# Fitting an antibody to an arginine-bearing helix of a PilT domain protein

An arginine on one helix of the target, a PilT domain protein from Pseudomonadota, sits where the heavy and light chains of an antibody Fv meet. All structures and binding effects here are computed rather than measured, and may be mistaken.

Target sequence: MGSGVGPLNFILDTNAVIYLQKGLLDETLPHGRIAISMISEIELRGFPGLVTDQETRLLRFLDSIQIIGLSHDIKEEAIRLRRDHRLKLPDAIIAATAITYGAVLLSNDEHLHGVTGLNCRKLALKQ

Starting antibody: VH: EVQLQESGAELMKPGASVKISCKATGYTFTNYAMEWIKQRPGHSLEWIGEISPRKGKAYYNEKVKGKVTFTADASSNTAYMQLSSLTSEDSAVYYCARGFFLFAYWGQGTTLTVSS VL: DIELTQSPATLSVTPGDSVSLSCRASQSIDNHLHWYQQKSHESPRLLIKYADTLMSGIPSRFSGSGSGTDFTLSINSVETEDFGVYFCQQSYGTQYTFGGGTKLDIK

A model of the two together, with the target as the first chain:
Amino acid sequence: MGSGVGPLNFILDTNAVIYLQKGLLDETLPHGRIAISMISEIELRGFPGLVTDQETRLLRFLDSIQIIGLSHDIKEEAIRLRRDHRLKLPDAIIAATAITYGAVLLSNDEHLHGVTGLNCRKLALKQ
Amino acid sequence: EVQLQESGAELMKPGASVKISCKATGYTFTNYAMEWIKQRPGHSLEWIGEISPRKGKAYYNEKVKGKVTFTADASSNTAYMQLSSLTSEDSAVYYCARGFFLFAYWGQGTTLTVSS
Amino acid sequence: DIELTQSPATLSVTPGDSVSLSCRASQSIDNHLHWYQQKSHESPRLLIKYADTLMSGIPSRFSGSGSGTDFTLSINSVETEDFGVYFCQQSYGTQYTFGGGTKLDIK
């Protein structure tokens, strides 16, 4: 049972992290356990033209959050999502991660809204 | 319900070391950086640095590097700041705060007095 | 380091007055500017994040505006509980910094 750490509750998609860093979102993350897919880490850190200050802020955030790799179960679910919902590969992996962990995906991507088996919640954005 | 409880006031002599604690409740400790802020009497707030409790990785204000060490114990939900080689310039209130670029929740502050 | 200059240093007002507090950054920080209130013998309290977003539980008489280098905290109809010191803080750079503060005093 370990140290009493609860189940994973929330996954942020890549854009949700961007919104957080740009101040377009509620600063208070949910009180439950929060993670991102390693795909989101790749997209965030791989963005061409990151300047040093932006990269440092991103790395501080990533050091504090759980990053989930690609497991067999996530892979199989991502395959289903690509067939059934025509999701692009990054989105399929991110959604599959949320489904596999039974977590709520925090995302404003409309393509993810109707995905079967995905509990997806929109984030309030600043106007 | 987020609460940050700091250790009590400290009276120290120059040259000593002190370790201030900050116990967090009401959220998942490892999901947020813990920030440390100094305020000398009559002065503004000064960011000292932060620790990411998941990996124990610390980031320091350049001006305090070598003076301060951050640690965190995920099993007790407690962050620590150690100050070394104390001088009168270290007399201040020290706050912990929950991070991510801004400080939404603050500890009550720990008053450190360094006097001969 | 990114310097934040707050003005005025002290502002004396009567309850019911409306006021504006200024924070100027030494370089553009986009919207990465946050405002805090500190009452005597208390910890700071975050009022506004990212220039203009009011924190939950903060009265609507508080508002923030600005981007780039010039930022303003406004209080419409100051109440007696609003007296204290107000600090701005930037999170754009790798070294977070605070302004020197503006003391809001009763006239």

That arginine is Arg60. Antibody residues are labelled heavy or light and numbered sequentially along each chain; unlabelled residues belong to the target. Each candidate makes one replacement in the incumbent, the best design so far.

## CDR-H3 and CDR-H1

Q: Heavy Phe100 rests against Phe61 and Ser64. Does predicted binding get worse or better with tyrosine in its place?

A: Worse, most likely. The candidate has no reliably modelled pose, so contacts cannot explain the result. The added hydroxyl may be hard to accommodate there.

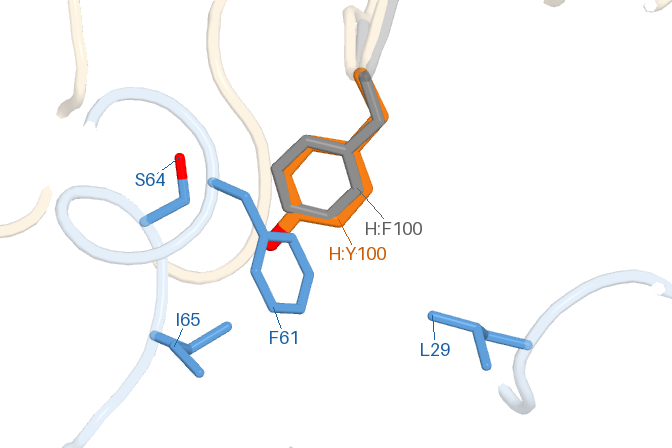
Tyrosine in place of heavy Phe100, near Phe61 and Ser64, with the old side chain gray, the new one orange and target residues blue. The close-ups each come from a single predicted structure, whose polar contacts are dashed; the discussion ignores those that don't recur across predictions.

Q: Heavy Asn31 hydrogen-bonds to the Gly32 backbone and touches Ile34. Can glutamine in its place out-bind the incumbent?

A: Yes, the prediction says it can, and this candidate becomes the incumbent. Glutamine still touches Ile34 and now bonds to that residue's backbone. Its extra methylene probably lets the amide reach a better-placed partner.

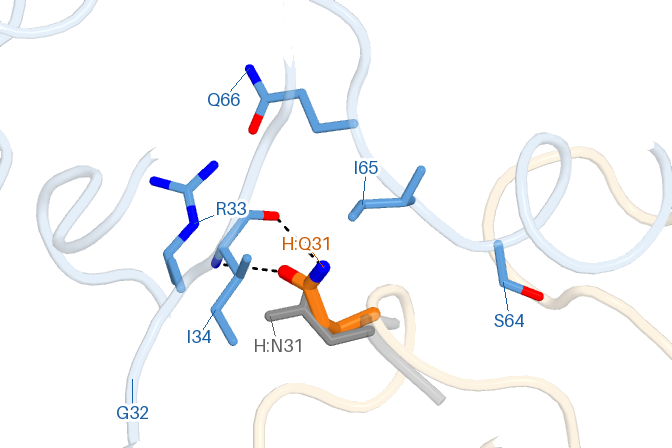
Glutamine in place of heavy Asn31, near Gly32, Arg33 and Ile34.

## CDR-L3 and CDR-H2

Q: Light Tyr96 hydrogen-bonds to Arg60. Imagine glutamate in its place: how would affinity compare?

A: Predicted affinity is higher, and the replacement is carried forward. Glutamate forms salt bridges with Arg57 and Arg60, and the light Gly93 backbone gains a hydrogen bond to Arg57. These arginines lie about one helical turn apart, so a single carboxylate can plausibly serve both.

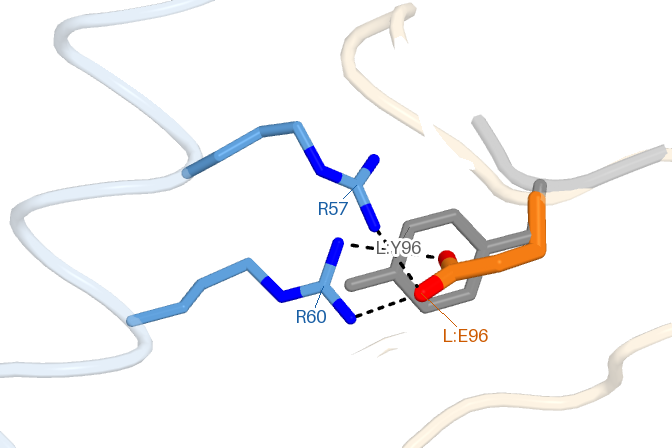
Glutamate in place of light Tyr96, near Arg57 and Arg60.

Q: Light Thr94 lies against Asp53 and Thr56, and its backbone bonds to Arg60. Is leucine in its place a downgrade?

A: No, it is predicted to be a lateral move, and the incumbent stays. Leucine keeps the same contacts. A backbone hydrogen bond needs no particular side chain, which may explain the tolerance.

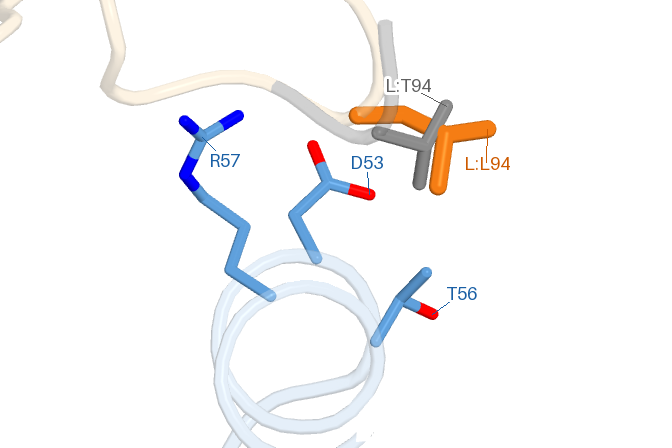
Leucine in place of light Thr94, near Asp53, Thr56 and Arg57.

Q: Heavy Arg54 hydrogen-bonds to the backbones of Leu62, Asp63 and Ile65, and lies along Ile65 and Gln66. Is binding worse or better with phenylalanine in its place?

A: Most likely neither, by the prediction, so arginine stays. The ring loses the hydrogen bonds but still covers Ile65 and Gln66, while heavy Thr30 picks up Val5 and heavy Lys57 settles against Asp63. This packing may offset the lost bonds.

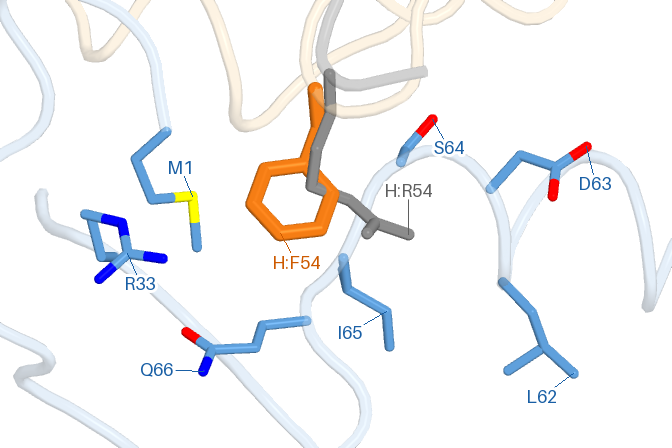
Phenylalanine in place of heavy Arg54, near Leu62, Asp63, Ile65 and Gln66.

Q: Light Glu96 pairs with Arg57 and Arg60. Can serine in its place out-bind the incumbent?

A: No, it is predicted to fall short. Serine makes no lasting contact with the target. The light Gly93 bond to Arg57 also goes, as does the contact between light Tyr50 and Lys22. Short and neutral, serine presumably supplies neither the reach nor the charge these arginines favor.

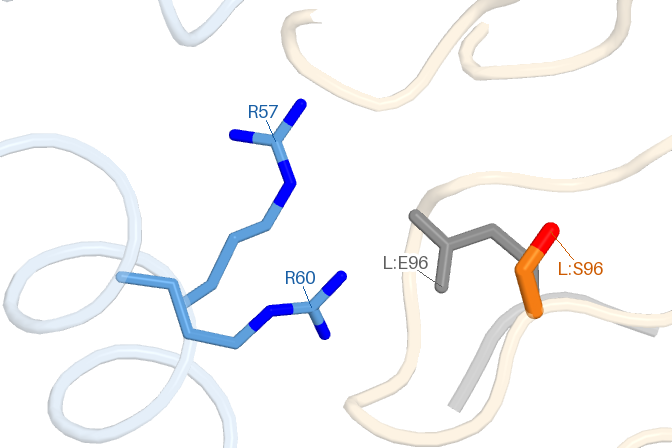
Serine in place of light Glu96, near Arg57 and Arg60.

## The light chain near Lys22 and Gln54

Q: In CDR-L2, light Tyr50 lies against Lys22 and Gly23. With arginine in its place, how would affinity compare?

A: The modelled affinity is lower. Arginine keeps Gly23, loses Lys22 and brings a positive charge close to Lys126. Both lost packing and repulsion could contribute.

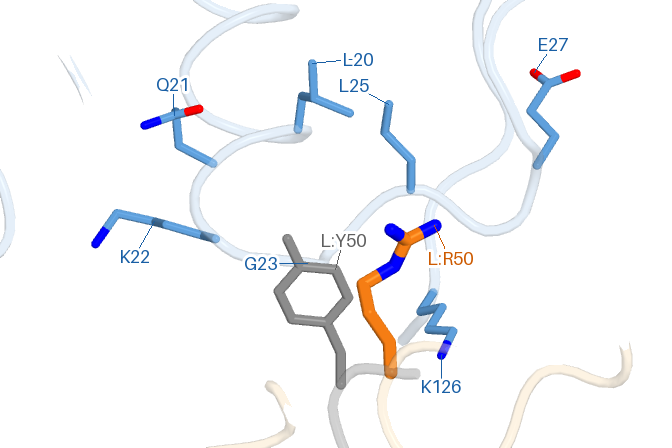
Arginine in place of light Tyr50, near Lys22, Gly23 and Lys126.

Q: Should leucine in place of light Tyr50, the same ring that touches Lys22 and Gly23, be considered a downgrade?

A: Yes, a predicted downgrade, so tyrosine stays. Leucine also touches only Gly23. Since it is uncharged, repulsion cannot explain both results. The shared loss is Lys22, whose long side chain probably suits a broad aromatic face.

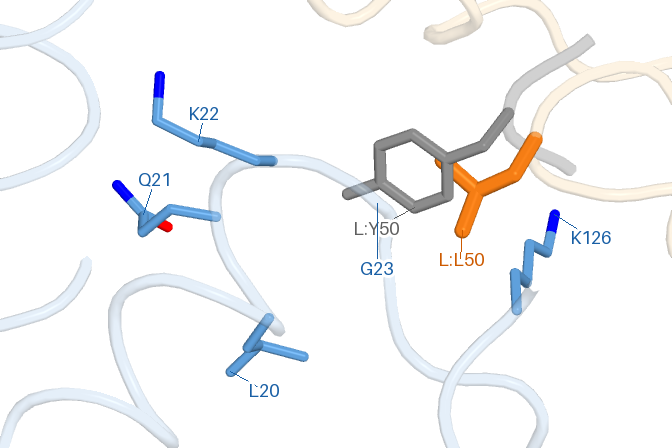
Leucine in place of light Tyr50, near Lys22 and Gly23.

Q: In CDR-L3, light Tyr92 touches Gln54 and bonds to it through its own backbone. Does lysine in its place make binding worse or better?

A: Neither is expected, and the incumbent holds. Lysine gives up Gln54 and only grazes Asp53 and Arg57. The tie suggests that the Gln54 contact contributes little.

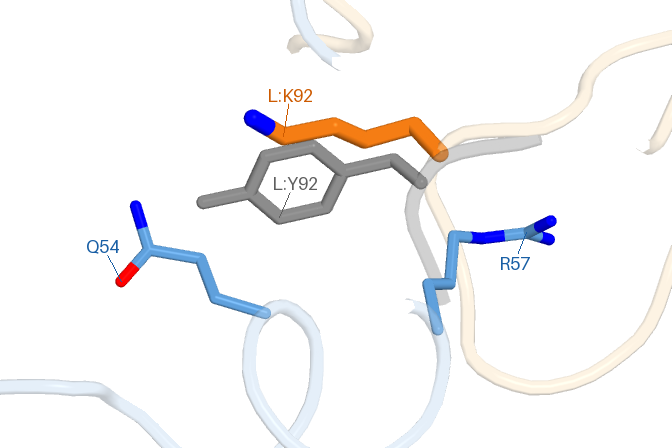
Lysine in place of light Tyr92, near Gln54 and Arg57.

## Across the heavy-chain loops

Q: In CDR-H2, heavy Glu50 forms a salt bridge with Arg60. Can aspartate in its place out-bind the incumbent?

A: No, it falls short in the prediction. The salt bridge survives, so the contacts alone do not explain the drop. Aspartate is one methylene shorter and may meet the arginine with poorer geometry.

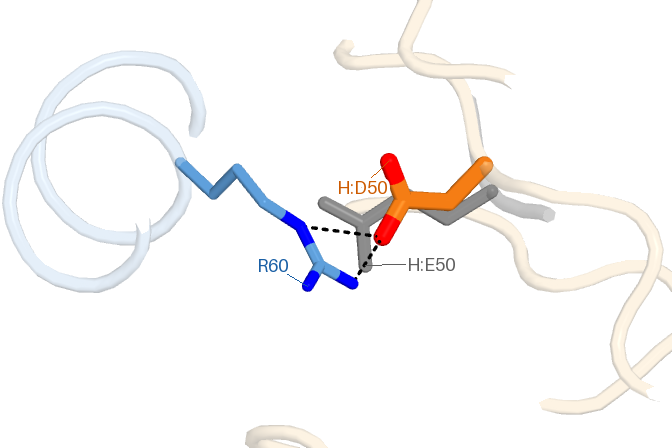
Aspartate in place of heavy Glu50, near Arg60.

Q: In CDR-H1, heavy Thr28 only brushes Gly32 and Arg33. Imagine valine in its place: how would affinity compare?

A: Higher affinity is predicted, making this the new incumbent. Valine sits snugly against both residues. It has threonine's branched shape with a methyl where the hydroxyl was, and that nonpolar surface probably fits this target loop better.

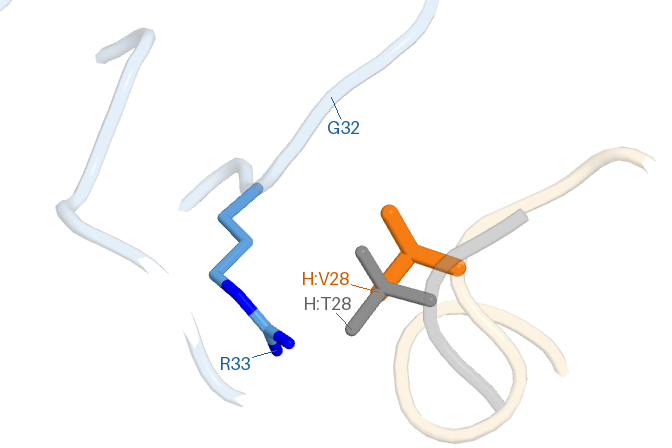
Valine in place of heavy Thr28, near Gly32 and Arg33.

Q: In CDR-H2, heavy Tyr59 covers Arg60 and Asp63 and hydrogen-bonds to Asp63. Is leucine in its place a downgrade?

A: Yes, according to the prediction. Leucine retains only Arg60. Heavy Gln31 gains a bond to the Gly32 backbone, but heavy Trp47 loses Arg60, and the backbones of light Tyr92 and light Thr94 release Arg57 and Arg60, respectively. Tyrosine seems to offer both a ring for the arginine and a hydroxyl for the aspartate.

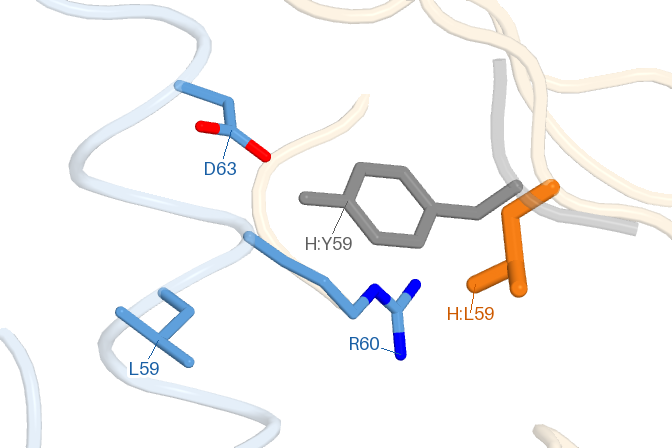
Leucine in place of heavy Tyr59, near Arg60 and Asp63.

Q: In CDR-H3, heavy Phe101 nestles against Arg57, Arg60 and Phe61. Does arginine in its place make binding worse or better?

A: Far worse, the prediction indicates. The new side chain loses Phe61 and crowds its positive charge against Arg57 and Arg60. Heavy Phe100 loses Ser64, and the backbones of light Ser91 and light Gly93 let go of Arg57. Repulsion in the middle of the interface probably unsettles both chains.

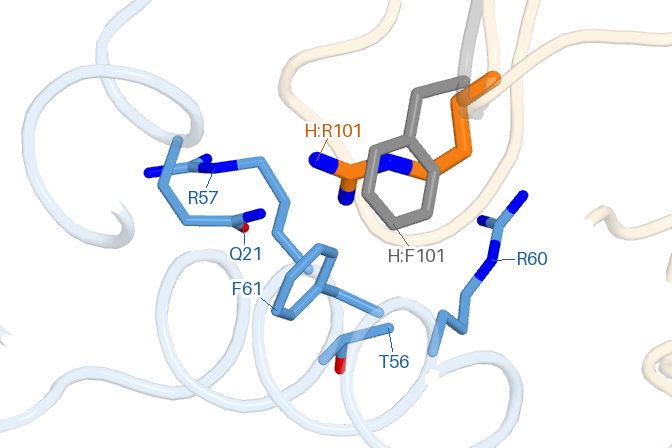
Arginine in place of heavy Phe101, near Arg57, Arg60 and Phe61.

## CDR-L3 beside Arg57

Q: Light Gly93 bonds to Arg57 through its backbone. Can alanine in its place out-bind the incumbent?

A: No, it is expected to bind less well. Alanine loses that bond and merely skims Asp53. Heavy Glu50 moves against Arg60, while heavy Arg54 loses its bonds to the target backbone. Glycine may allow a loop shape that even a methyl group disturbs.

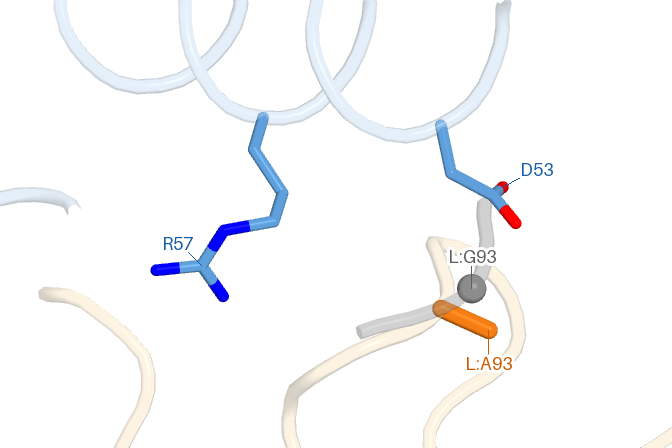
Alanine in place of light Gly93, near Asp53 and Arg57.

Q: Light Glu96 still bridges Arg57 and Arg60. With the original tyrosine in its place, how would affinity compare?

A: Predicted affinity is much lower, so glutamate stays. Tyrosine touches and hydrogen-bonds to Arg60, but the salt bridges vanish. Light Gly93 loses Arg57 and heavy Val28 loses Gly32, although heavy Gln31 gains a bond to the Gly32 backbone and heavy Phe101 reaches Gln21. With serine and tyrosine both behind glutamate, negative charge is the likely advantage.

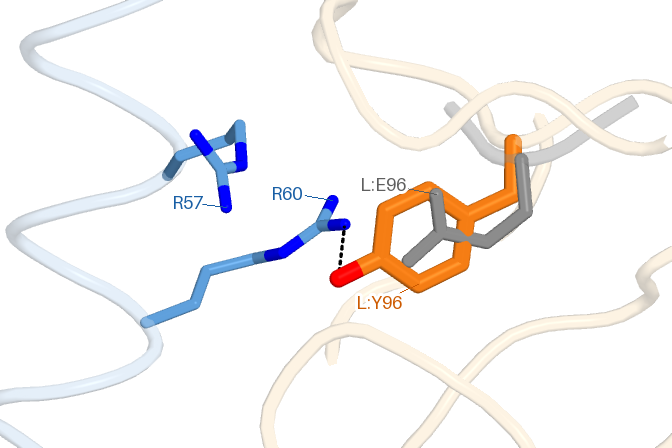
Tyrosine in place of light Glu96, near Arg57 and Arg60.

## The whole interface

The best design has glutamine in place of heavy Asn31, glutamate in place of light Tyr96 and valine in place of heavy Thr28. It is predicted to bind far better than the starting antibody, and its interface is modelled with confidence.

Final antibody: VH: EVQLQESGAELMKPGASVKISCKATGYVFTQYAMEWIKQRPGHSLEWIGEISPRKGKAYYNEKVKGKVTFTADASSNTAYMQLSSLTSEDSAVYYCARGFFLFAYWGQGTTLTVSS VL: DIELTQSPATLSVTPGDSVSLSCRASQSIDNHLHWYQQKSHESPRLLIKYADTLMSGIPSRFSGSGSGTDFTLSINSVETEDFGVYFCQQSYGTQETFGGGTKLDIK

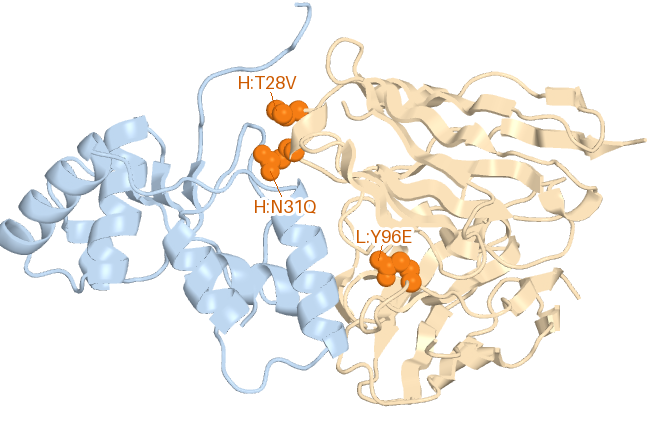
The final complex, with the target pale blue, the antibody pale orange and side chains that differ from the start as orange spheres.

The predictions favor surrounding Arg57 and Arg60 with acids and aromatic rings. Glutamate suits light 96 and heavy 50, phenylalanine suits heavy 100 and 101 beside Phe61, and tyrosine at heavy 59 spans Arg60 and Asp63. Glycine at light 93 appears to help the loop backbone hold Arg57.

Farther out, they favor tyrosine at light 50 against Lys22, a small nonpolar side chain at heavy 28, and an amide at heavy 31 long enough to reach the Ile34 backbone. Heavy Lys55 and heavy Lys57 pair with Asp63, and light Asp52 with Lys126, though these go untested. Heavy 54, light 92 and light 94 each tolerate the one alternative tried.

Above all, the predictions argue against a positive charge at heavy 101 or losing the negative one at light 96. They also disfavor shortening the acid at heavy 50, adding a hydroxyl at heavy 100, enlarging light 93, or giving up the rings at heavy 59 and light 50.